# Designing a minibinder against a Mycobacterium leprae uracil-DNA glycosylase

How does a small protein grip a surface where an aromatic ring lies among polar and charged groups? This site on the type-5 uracil-DNA glycosylase of Mycobacterium leprae presents a phenylalanine alongside glutamines, arginines and a stretch of loop backbone. Covering nonpolar surface is generally favorable, but each polar group buried in the process gives up water and needs a partner in return.

The target sequence is: MLSGGAGSIPELNAQISVCRACPRLVDWREEVAVVKRRAFADQPYWGRPVPGWGSEQPRLLIVGLAPAAHGANRTGRMFTGDRSGDQLYAALHRAGLVNLPISMDAADGLQANQIRITAPVRCAPPGNAPTQAEWVTCSPWLEAEWRLVSEYVRAIVALGGFAWQIVLRLPGVSAMRKPRFSHGVVAQLYAGVRLLGCYHPSQQNMFTGRLTPAMLDDIFRDAKKLAGI

The starting binder, 90 residues long, is: GKLTEAQLVDIIDQMEEMELSDFKNKDDLREFIAAAYKKLMGKDIDPDNIELDEEYHRNKFKKTISGLSADNRATFLSLYDKIFNYAMKQ

A model of the two together, with the target as the first chain:
């Protein structure tokens, strides 16, 4: 068990941030943090596992995949520091779920009272592609986070098919029917919690128009209704 | 509208943030090429009708950006070549 039985989100975040359980991911995240991208050559990189961000009592949970090498691996905050994340936070701001339209860094004053953003994999993987073994090894962190916040959660947005499948396998989560992932699909989970599917805001999806800002707006409008916000 | 330097820079920035491994098959490449036609030229092309001819599309894009800065033209074409060649191997 990677989790040391954290009793609070701050304690969990501290435990996550020093994990070294996946050698391939440790090597990659730390190499990227030393080599850096030219555009960020003058900036420090977090280079460590990335904890979830947002409310400790969220009505709405948003589940991605993993930190991006020059995004959250650089900034230390989920979905922060790249164009994919910029689209997500802009949509959250338009929906009234965060107080600022851009997430920059820990000192920016960004706040969210109703939402939490997390991911099943906490280390940036090569090619955005963790192995199944790495996901399984990392899963106790998301399970511990879920245990700490699940009593408050009324709706979950899964960003992509992998996130969809991960949520359906969380401890204590059950669905009477498990529809296949598609954009906008809704599954009814335990005790009235609803799971809403959304294409991941990857640069490929946004560039091709498979996911648009307007489609993100529709998702978060629906997510708010499902979450009672 | 005519493509501006700022628009080309924005397209380049988007392409630089793509992960090559997200191109899992040739249909992903067709979607990318269709999107490039839309963003550079305002053309709506059905991805299913795109022939995967690297130089044909490259030359169309090259002509479209020919009036813009040499550095940005070279960067766009290099990124296009990288994406096309990776995706064709999948």
């Amino acid at each position: 068990m990677l989790s040391g039985g954290a009793g609070s989100i701050p304690e969990l975040n501290a435990q996550i941030s020093v994990c070294r359980a996946c050698p391939r991911l440790v090597d990659w995240r730390e190499e990227v943090a030393v080599v850096k991208r030219r555009a960020f050559a003058d900036q420090p990189y977090w280079g460590r596992p990335v904890p979830g961000w947002g409310s400790e009592q969220p009505r709405l949970l948003i589940v991605g995949l993993a930190p991006a090498a020059h995004g959250a691996n650089r900034t230390g905050r989920m979905f922060t520091g790249d164009r994919s994340g910029d689209q997500l936070y802009a949509a959250l701001h338009r929906a009234g779920l965060v107080n600022l339209p851009i997430s920059m860094d820990a000192a920016d004053g960004l706040q969210a009272n109703q939402i939490r953003i997390t991911a099943p994999v906490r280390c940036a993987p090569p090619g955005n592609a963790p192995t199944q073994a790495e996901w399984v090894t990392c899963s106790p962190w998301l399970e511990a986070e879920w245990r700490l916040v699940s009593e408050y959660v009324r709706a979950i947005v899964a960003l992509g098919g992998f996130a969809w499948q991960i949520v359906l396998r969380l401890p204590g989560v059950s669905a009477m029917r498990k529809p296949r992932f598609s954009h906008g699909v809704v599954a009814q989970l335990y005790a009235g919690v609803r799971l809403l599917g959304c294409y991941h805001p990857s640069q490929q999806n946004m560039f091709t128009g498979r996911l648009t800002p307007a489609m993100l707006d529709d998702i978060f409008r629906d997510a708010k209704k499902l979450a009672g916000i | 509208g005519k493509l501006t330097e700022a628009q080309l820079v924005d397209i380049i920035d988007q392409m630089e943030e793509m992960e090559l491994s997200d191109f899992k098959n040739k249909d992903d490449l067709r979607e990318f090429i269709a999107a490039a036609y839309k963003k550079l030229m305002g053309k709506d092309i059905d991805p299913d009708n795109i022939e995967l001819d690297e130089e044909y599309h490259r030359n169309k894009f090259k002509k479209t950006i020919s009036g813009l800065s040499a550095d940005n033209r070279a960067t766009f074409l290099s990124l296009y070549d990288k994406i096309f060649n990776y995706a064709m191997k999948q």

All structures and outcomes here are computed rather than measured, and reflect how a model rates each interface.

In the starting complex, the binder surrounds target Phe207 with Ile11, Gln14 and Met15 from helix 1, Met18 from the following loop, and Phe32, Ala35 and Lys39 from helix 2. The same loop reaches target Gly127, Asn128, Gln203 and Gln204, while acidic residues on helix 1 face target Arg83. Each candidate is made from the best design so far, the incumbent, and compared with it.

## Glu31→Met

Swapping Glu31 for methionine in binder helix 2 is predicted to strengthen binding. The glutamate only grazes target Thr208 and Arg210, whereas methionine settles against both. Elsewhere, binder Glu17 gains a salt bridge with target Arg83.

Threonine has a methyl group and arginine a hydrocarbon stem, so a flexible nonpolar side chain plausibly finds useful surface on these polar residues. This candidate becomes the incumbent.

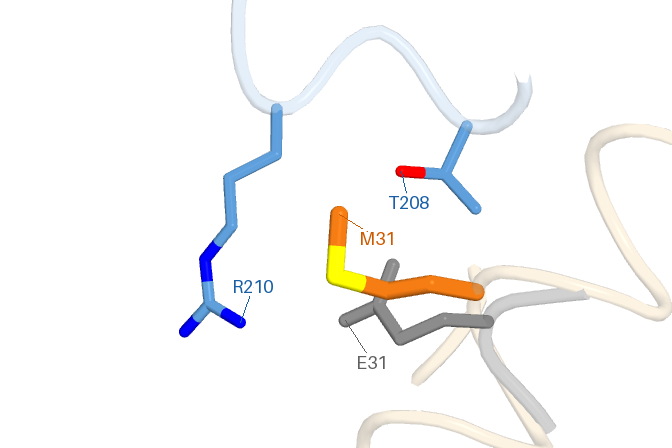
The Glu31→Met swap, with the old side chain in gray, the new one in orange, and target Thr208 and Arg210 in blue. The close-ups each come from a single predicted structure, whose polar contacts are dashed; the text goes by what most predictions agree on, which may be fewer bonds.

## Phe32→Trp

With tryptophan replacing Phe32 in binder helix 2, predicted affinity is lower. Either ring contacts target Phe207, but binder Met15 now loses its contact with that residue, and binder Gln14 no longer touches or hydrogen-bonds to target Gln203. The larger indole may crowd helix 1 away from its partners. Phe32 stays.

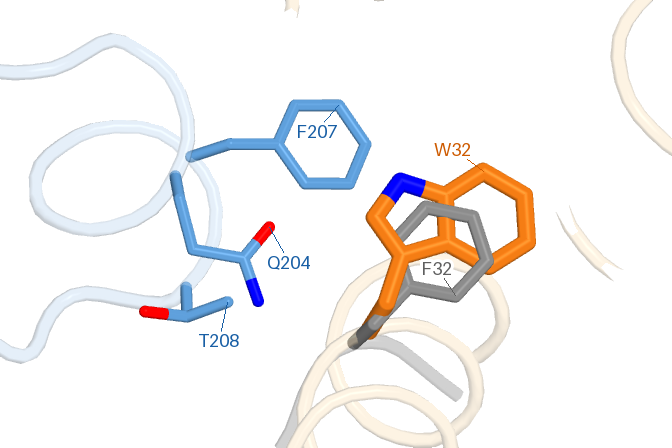
Phe32→Trp beside target Gln204, Phe207 and Thr208.

## Glu19→Asp

The candidate carrying Glu19→Asp in the binder loop underperforms in silico. In the incumbent, glutamate rests against target Asn128. Aspartate instead lies against target Gly127 and hydrogen-bonds to the Asn128 backbone.

The charge is unchanged and a hydrogen bond is added, so the contacts do not readily explain the decline. The swap is dropped.

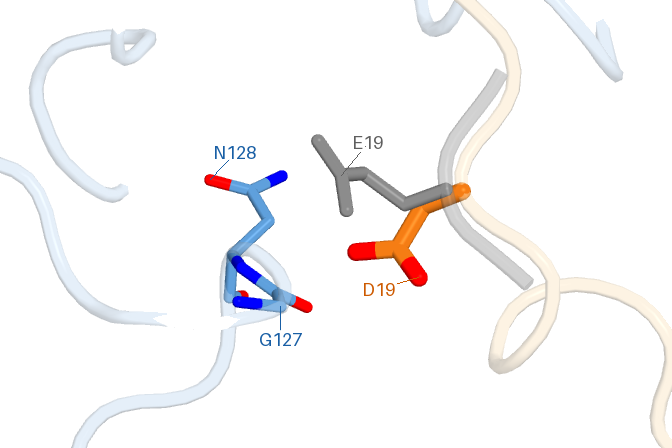
Glu19→Asp with target Gly127 and Asn128.

## Asp22→Leu + Met31→Glu

Placing leucine at binder loop position 22 while returning position 31 to glutamate is predicted to weaken binding. Like aspartate, Leu22 touches target Gln204 and keeps a backbone hydrogen bond to it. Glu31 forms a salt bridge with target Arg210 in place of methionine's packing against Thr208 and Arg210. Binder Gln14 also loses hold of target Gln203, and the salt bridge from binder Glu17 to target Arg83 disappears.

Undoing the earlier gain at position 31 probably contributes, although the leucine's share cannot be separated. Neither swap is kept.

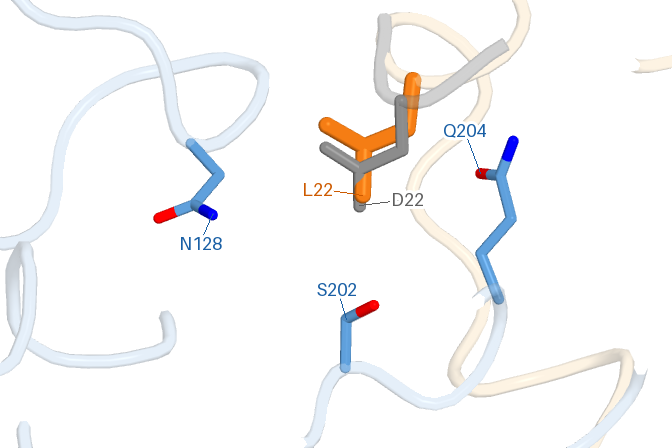
Asp22→Leu near target Asn128, Ser202 and Gln204.

## Asp22→Tyr

Tyrosine in place of binder Asp22 gives a candidate that is inferior by the score. It hydrogen-bonds to target Asn128 and lies against Ser202 and Gln204, but the backbone hydrogen bond to Gln204 is gone.

That bond survives in the leucine candidate, which also falls short. A reading that fits both is that this loop position suits a small, polar side chain. The incumbent keeps Asp22.

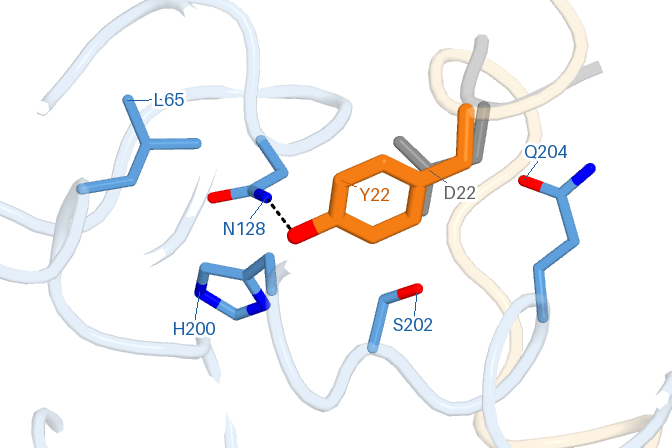
Asp22→Tyr among target Leu65, Asn128, His200, Ser202 and Gln204.

## Glu17→Ser

Changing Glu17 to serine in binder helix 1 leaves predicted affinity about the same. Glutamate touches target Arg83 and Gln203, forms a salt bridge with Arg83 and hydrogen-bonds to its backbone, but it also sits near the negative charge of target Asp82. Serine retains only the Gln203 contact.

Losing an attraction and a repulsion together may roughly cancel out. The incumbent stands.

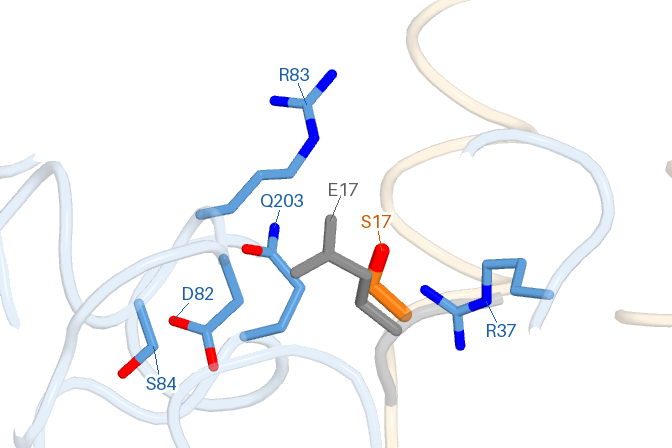
Glu17→Ser with target Arg37, Asp82, Arg83, Ser84 and Gln203.

## Glu19→His + Asp28→Ala

With histidine at loop position 19 and alanine at position 28 of helix 2, the design is less likely to bind, by the model. His19 touches target Asn128, as glutamate does. Binder Asp28, however, makes a salt bridge with target Arg210 that alanine cannot replace, and Ala28 merely brushes target Gln204.

The lost charge pair is a reasonable suspect, but the histidine could also contribute. Both swaps are discarded.

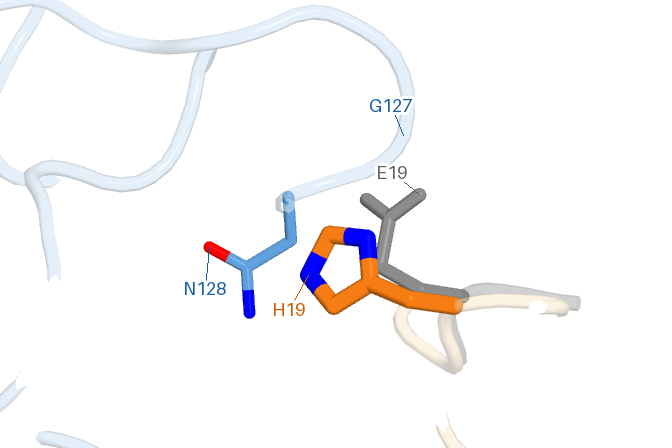
Glu19→His next to target Gly127 and Asn128.

## Met18→Glu

Replacing Met18 with glutamate in the binder loop is predicted to weaken binding severely. Methionine nestles against target Gln203, Gln204 and Phe207. The model cannot place the glutamate variant reliably, so its contacts are unknown.

A carboxylate here would probably have to shed water beside an aromatic ring, with no positive charge among those partners to compensate. Met18 is retained.

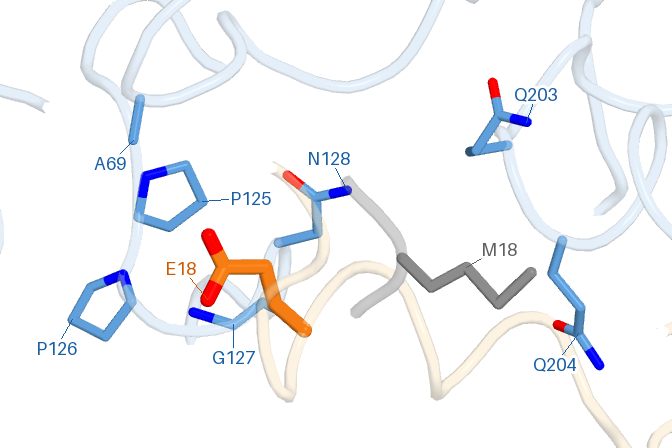
Met18→Glu, laid onto the incumbent's pose, with target residues including Gly127, Asn128, Gln203 and Gln204.

## Glu19→Ser

Serine at binder position 19 performs about as well as glutamate in silico. It preserves the contact with target Asn128 and adds a hydrogen bond to the backbone of target Gly127.

A negative charge therefore seems dispensable here. Serine and aspartate each gain a hydrogen bond without improving the prediction, perhaps because it only replaces a bond to water. Glu19 remains.

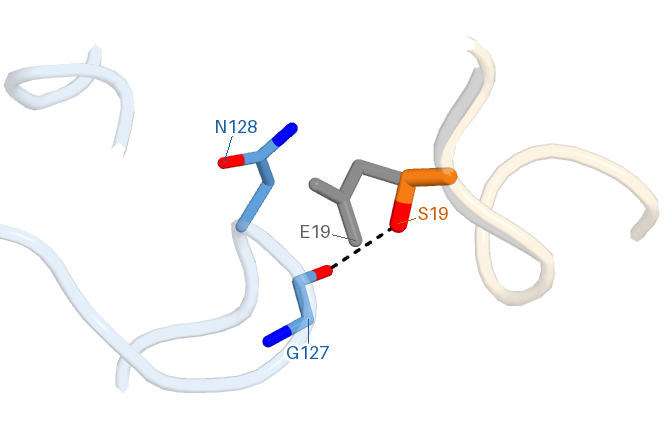
Glu19→Ser alongside target Gly127 and Asn128.

## Phe23→Leu

Predicted affinity is lower after Phe23 in the binder loop becomes leucine. Both side chains touch target Gln204, but binder Gln14 loses its hydrogen bond and packing with target Gln203. The larger ring may help brace the binder's shape at the interface. Phe23 is kept.

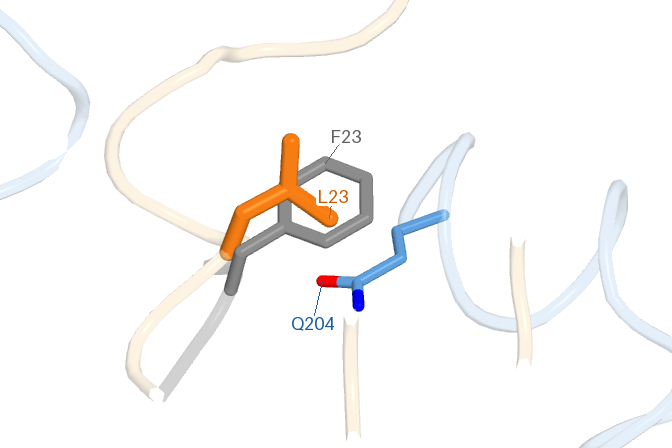
Phe23→Leu beside target Gln204.

## Glu17→Asp + Met18→Ile

When Glu17→Asp and Met18→Ile are made together, where binder helix 1 meets the loop, predicted affinity is higher. Asp17 keeps the salt bridge with target Arg83 and adds one with target Arg37. It gives up the hydrogen bond to the Arg83 backbone but also escapes the close approach to target Asp82. Ile18 takes over methionine's contacts with target Gln203, Gln204 and Phe207.

Nearby, binder Gln14 exchanges its earlier contacts with target Gln203 for a backbone hydrogen bond, and binder Asp13 loses a salt bridge with target Arg83. The shorter acid may position its charge better, and isoleucine may fill its space with less flexibility to lose, but neither can be credited alone. Both pass into the new incumbent.

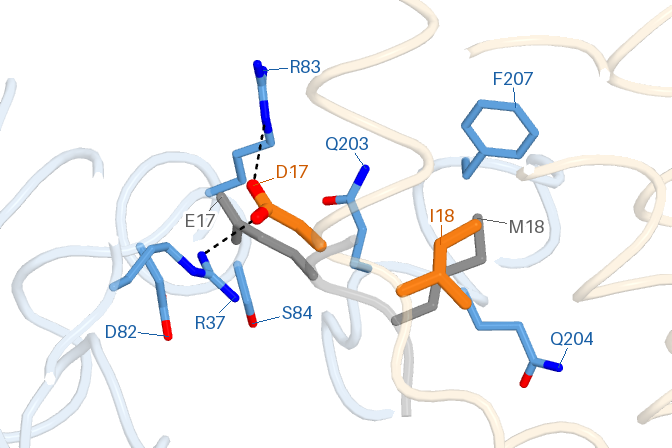
Glu17→Asp + Met18→Ile with target residues including Arg37, Asp82, Arg83, Gln203, Gln204 and Phe207.

## Glu19→His + Lys39→Phe

Combining histidine at loop position 19 with phenylalanine at position 39 of helix 2 makes the binder far inferior by the score. In this incumbent, Glu19 touches target Gly127 and Asn128, and histidine keeps only the latter. Phe39 meets target Phe207, as lysine does.

These small contact changes do not explain so large a decline, and neither swap is isolated. Both are dropped.

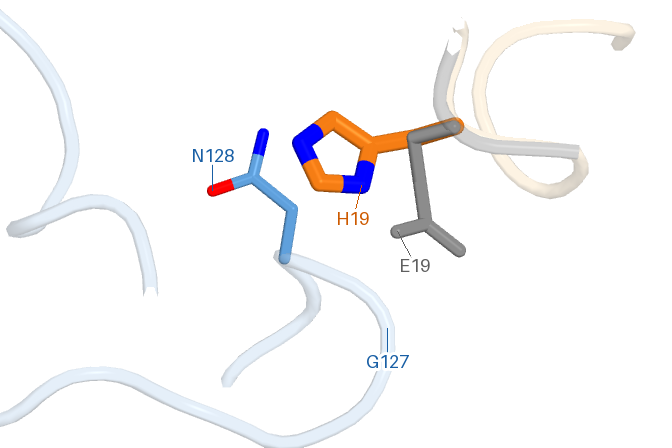
Glu19→His facing target Gly127 and Asn128.

## Ala70→Asp

Aspartate in place of Ala70, in binder helix 4, leaves predicted binding essentially unchanged. Neither residue makes lasting contact with the target, which probably explains the indifference. The incumbent keeps alanine.

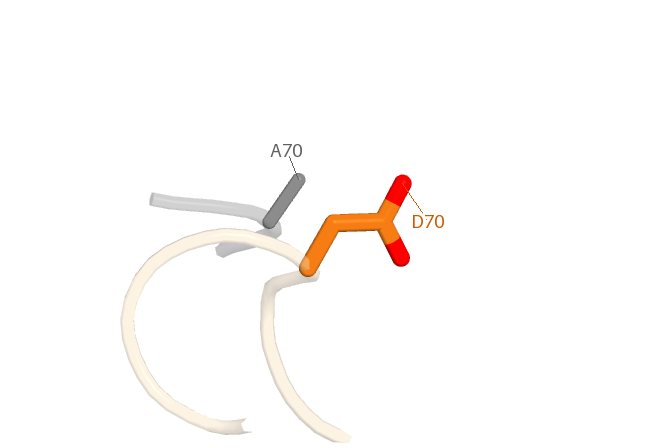
Ala70→Asp, with no target residue close enough to draw.

## Ile18→His

With histidine replacing Ile18 in the binder loop, the candidate is much less likely to bind, by the model. Histidine still touches target Gln203, Gln204 and Phe207 and adds a hydrogen bond to Gln204. Binder Asp28 gains a backbone hydrogen bond to that glutamine while binder Asp22 loses one. Binder Glu19 also leaves target Gly127, and binder Met31 leaves target Arg210.

Together with the glutamate result, this suggests that position 18 needs a nonpolar side chain, even when a polar one finds a partner. Ile18 stays.

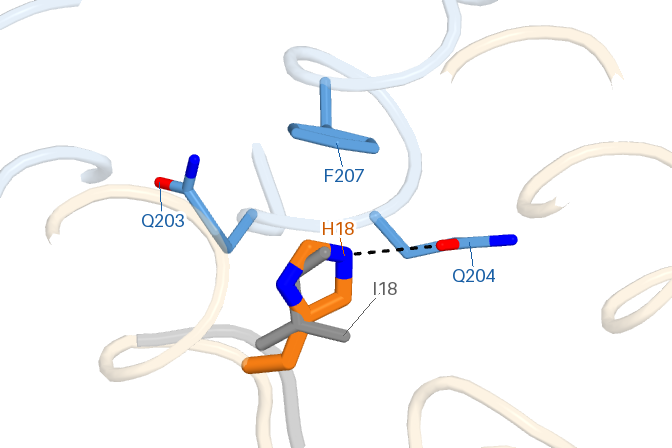
Ile18→His among target Gln203, Gln204 and Phe207.

## Met15→Ile

The candidate with Met15→Ile in binder helix 1 outperforms the incumbent in silico. Both residues lie against target Phe207, so the contacts alone do not explain the gain. The branched, less flexible isoleucine may fit the ring more snugly. The swap is carried forward.

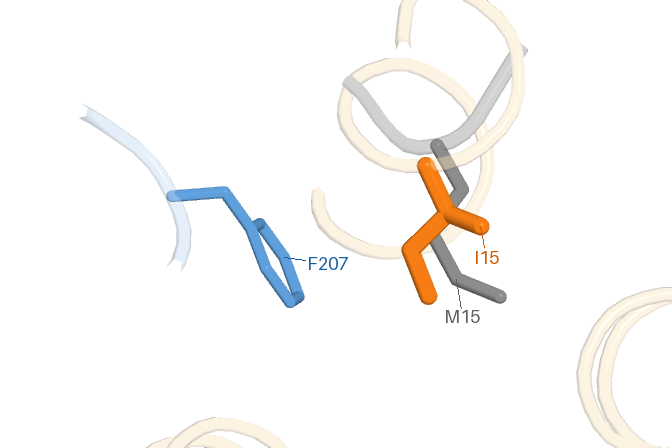
Met15→Ile against target Phe207.

## Thr64→Ser

Swapping Thr64 for serine in binder helix 3 gives a comparable candidate by the score. Neither side chain consistently reaches the target, so the lost methyl group presumably matters little. The incumbent is unchanged.

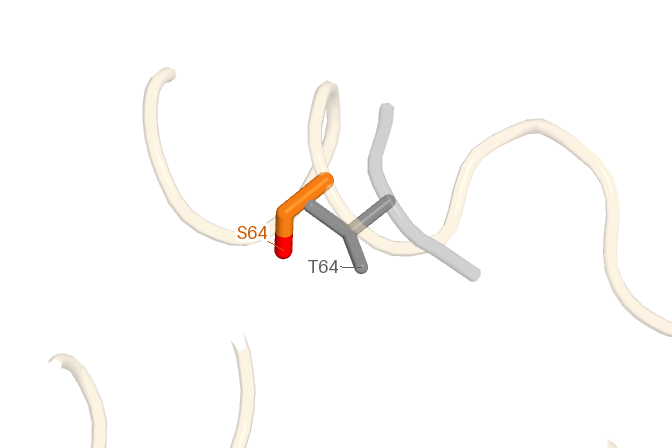
Thr64→Ser, with no target residue near enough to show.

## The final design

The best design carries Met15→Ile + Glu17→Asp + Met18→Ile + Glu31→Met. Its predicted affinity is far higher than that of the start, and the model is confident in its interface.

Its sequence is: GKLTEAQLVDIIDQIEDIELSDFKNKDDLRMFIAAAYKKLMGKDIDPDNIELDEEYHRNKFKKTISGLSADNRATFLSLYDKIFNYAMKQ

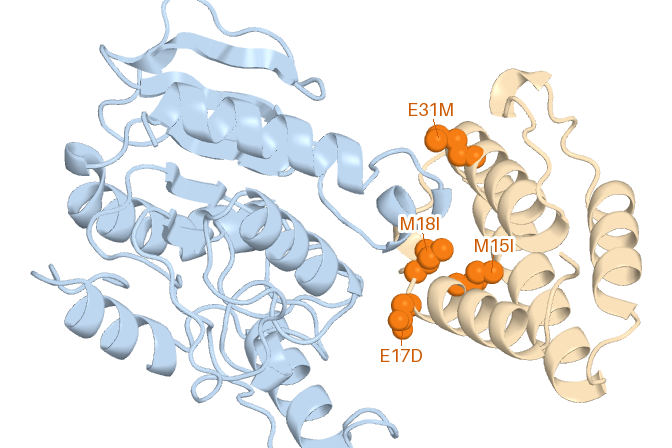
The final complex, with the target in pale blue, the binder in pale orange, and side chains that differ from the start as orange spheres.

## What this target wants from a binder

The predictions favor a close nonpolar fit around target Phe207, built from binder Ile15, Ile18, Phe32 and Ala35 and flanked by Gln14 and Lys39. Binder Met31 extends that surface over target Thr208 and Arg210. At the edges, the favored design uses short acids: binder Asp17 pairs with target Arg37 and Arg83, and binder Asp28 with target Arg210. In the binder loop, a small polar residue at 22 and phenylalanine at 23 are preferred beside target Gln204, while position 19 accepts glutamate or serine.

The predictions argue most strongly against a charged or polar residue at binder position 18. They also disfavor extra bulk at 22 or 32 and aspartate at 19. Histidine at 19, alanine at 28 and phenylalanine at 39 deserve caution, though each appears only in a paired swap.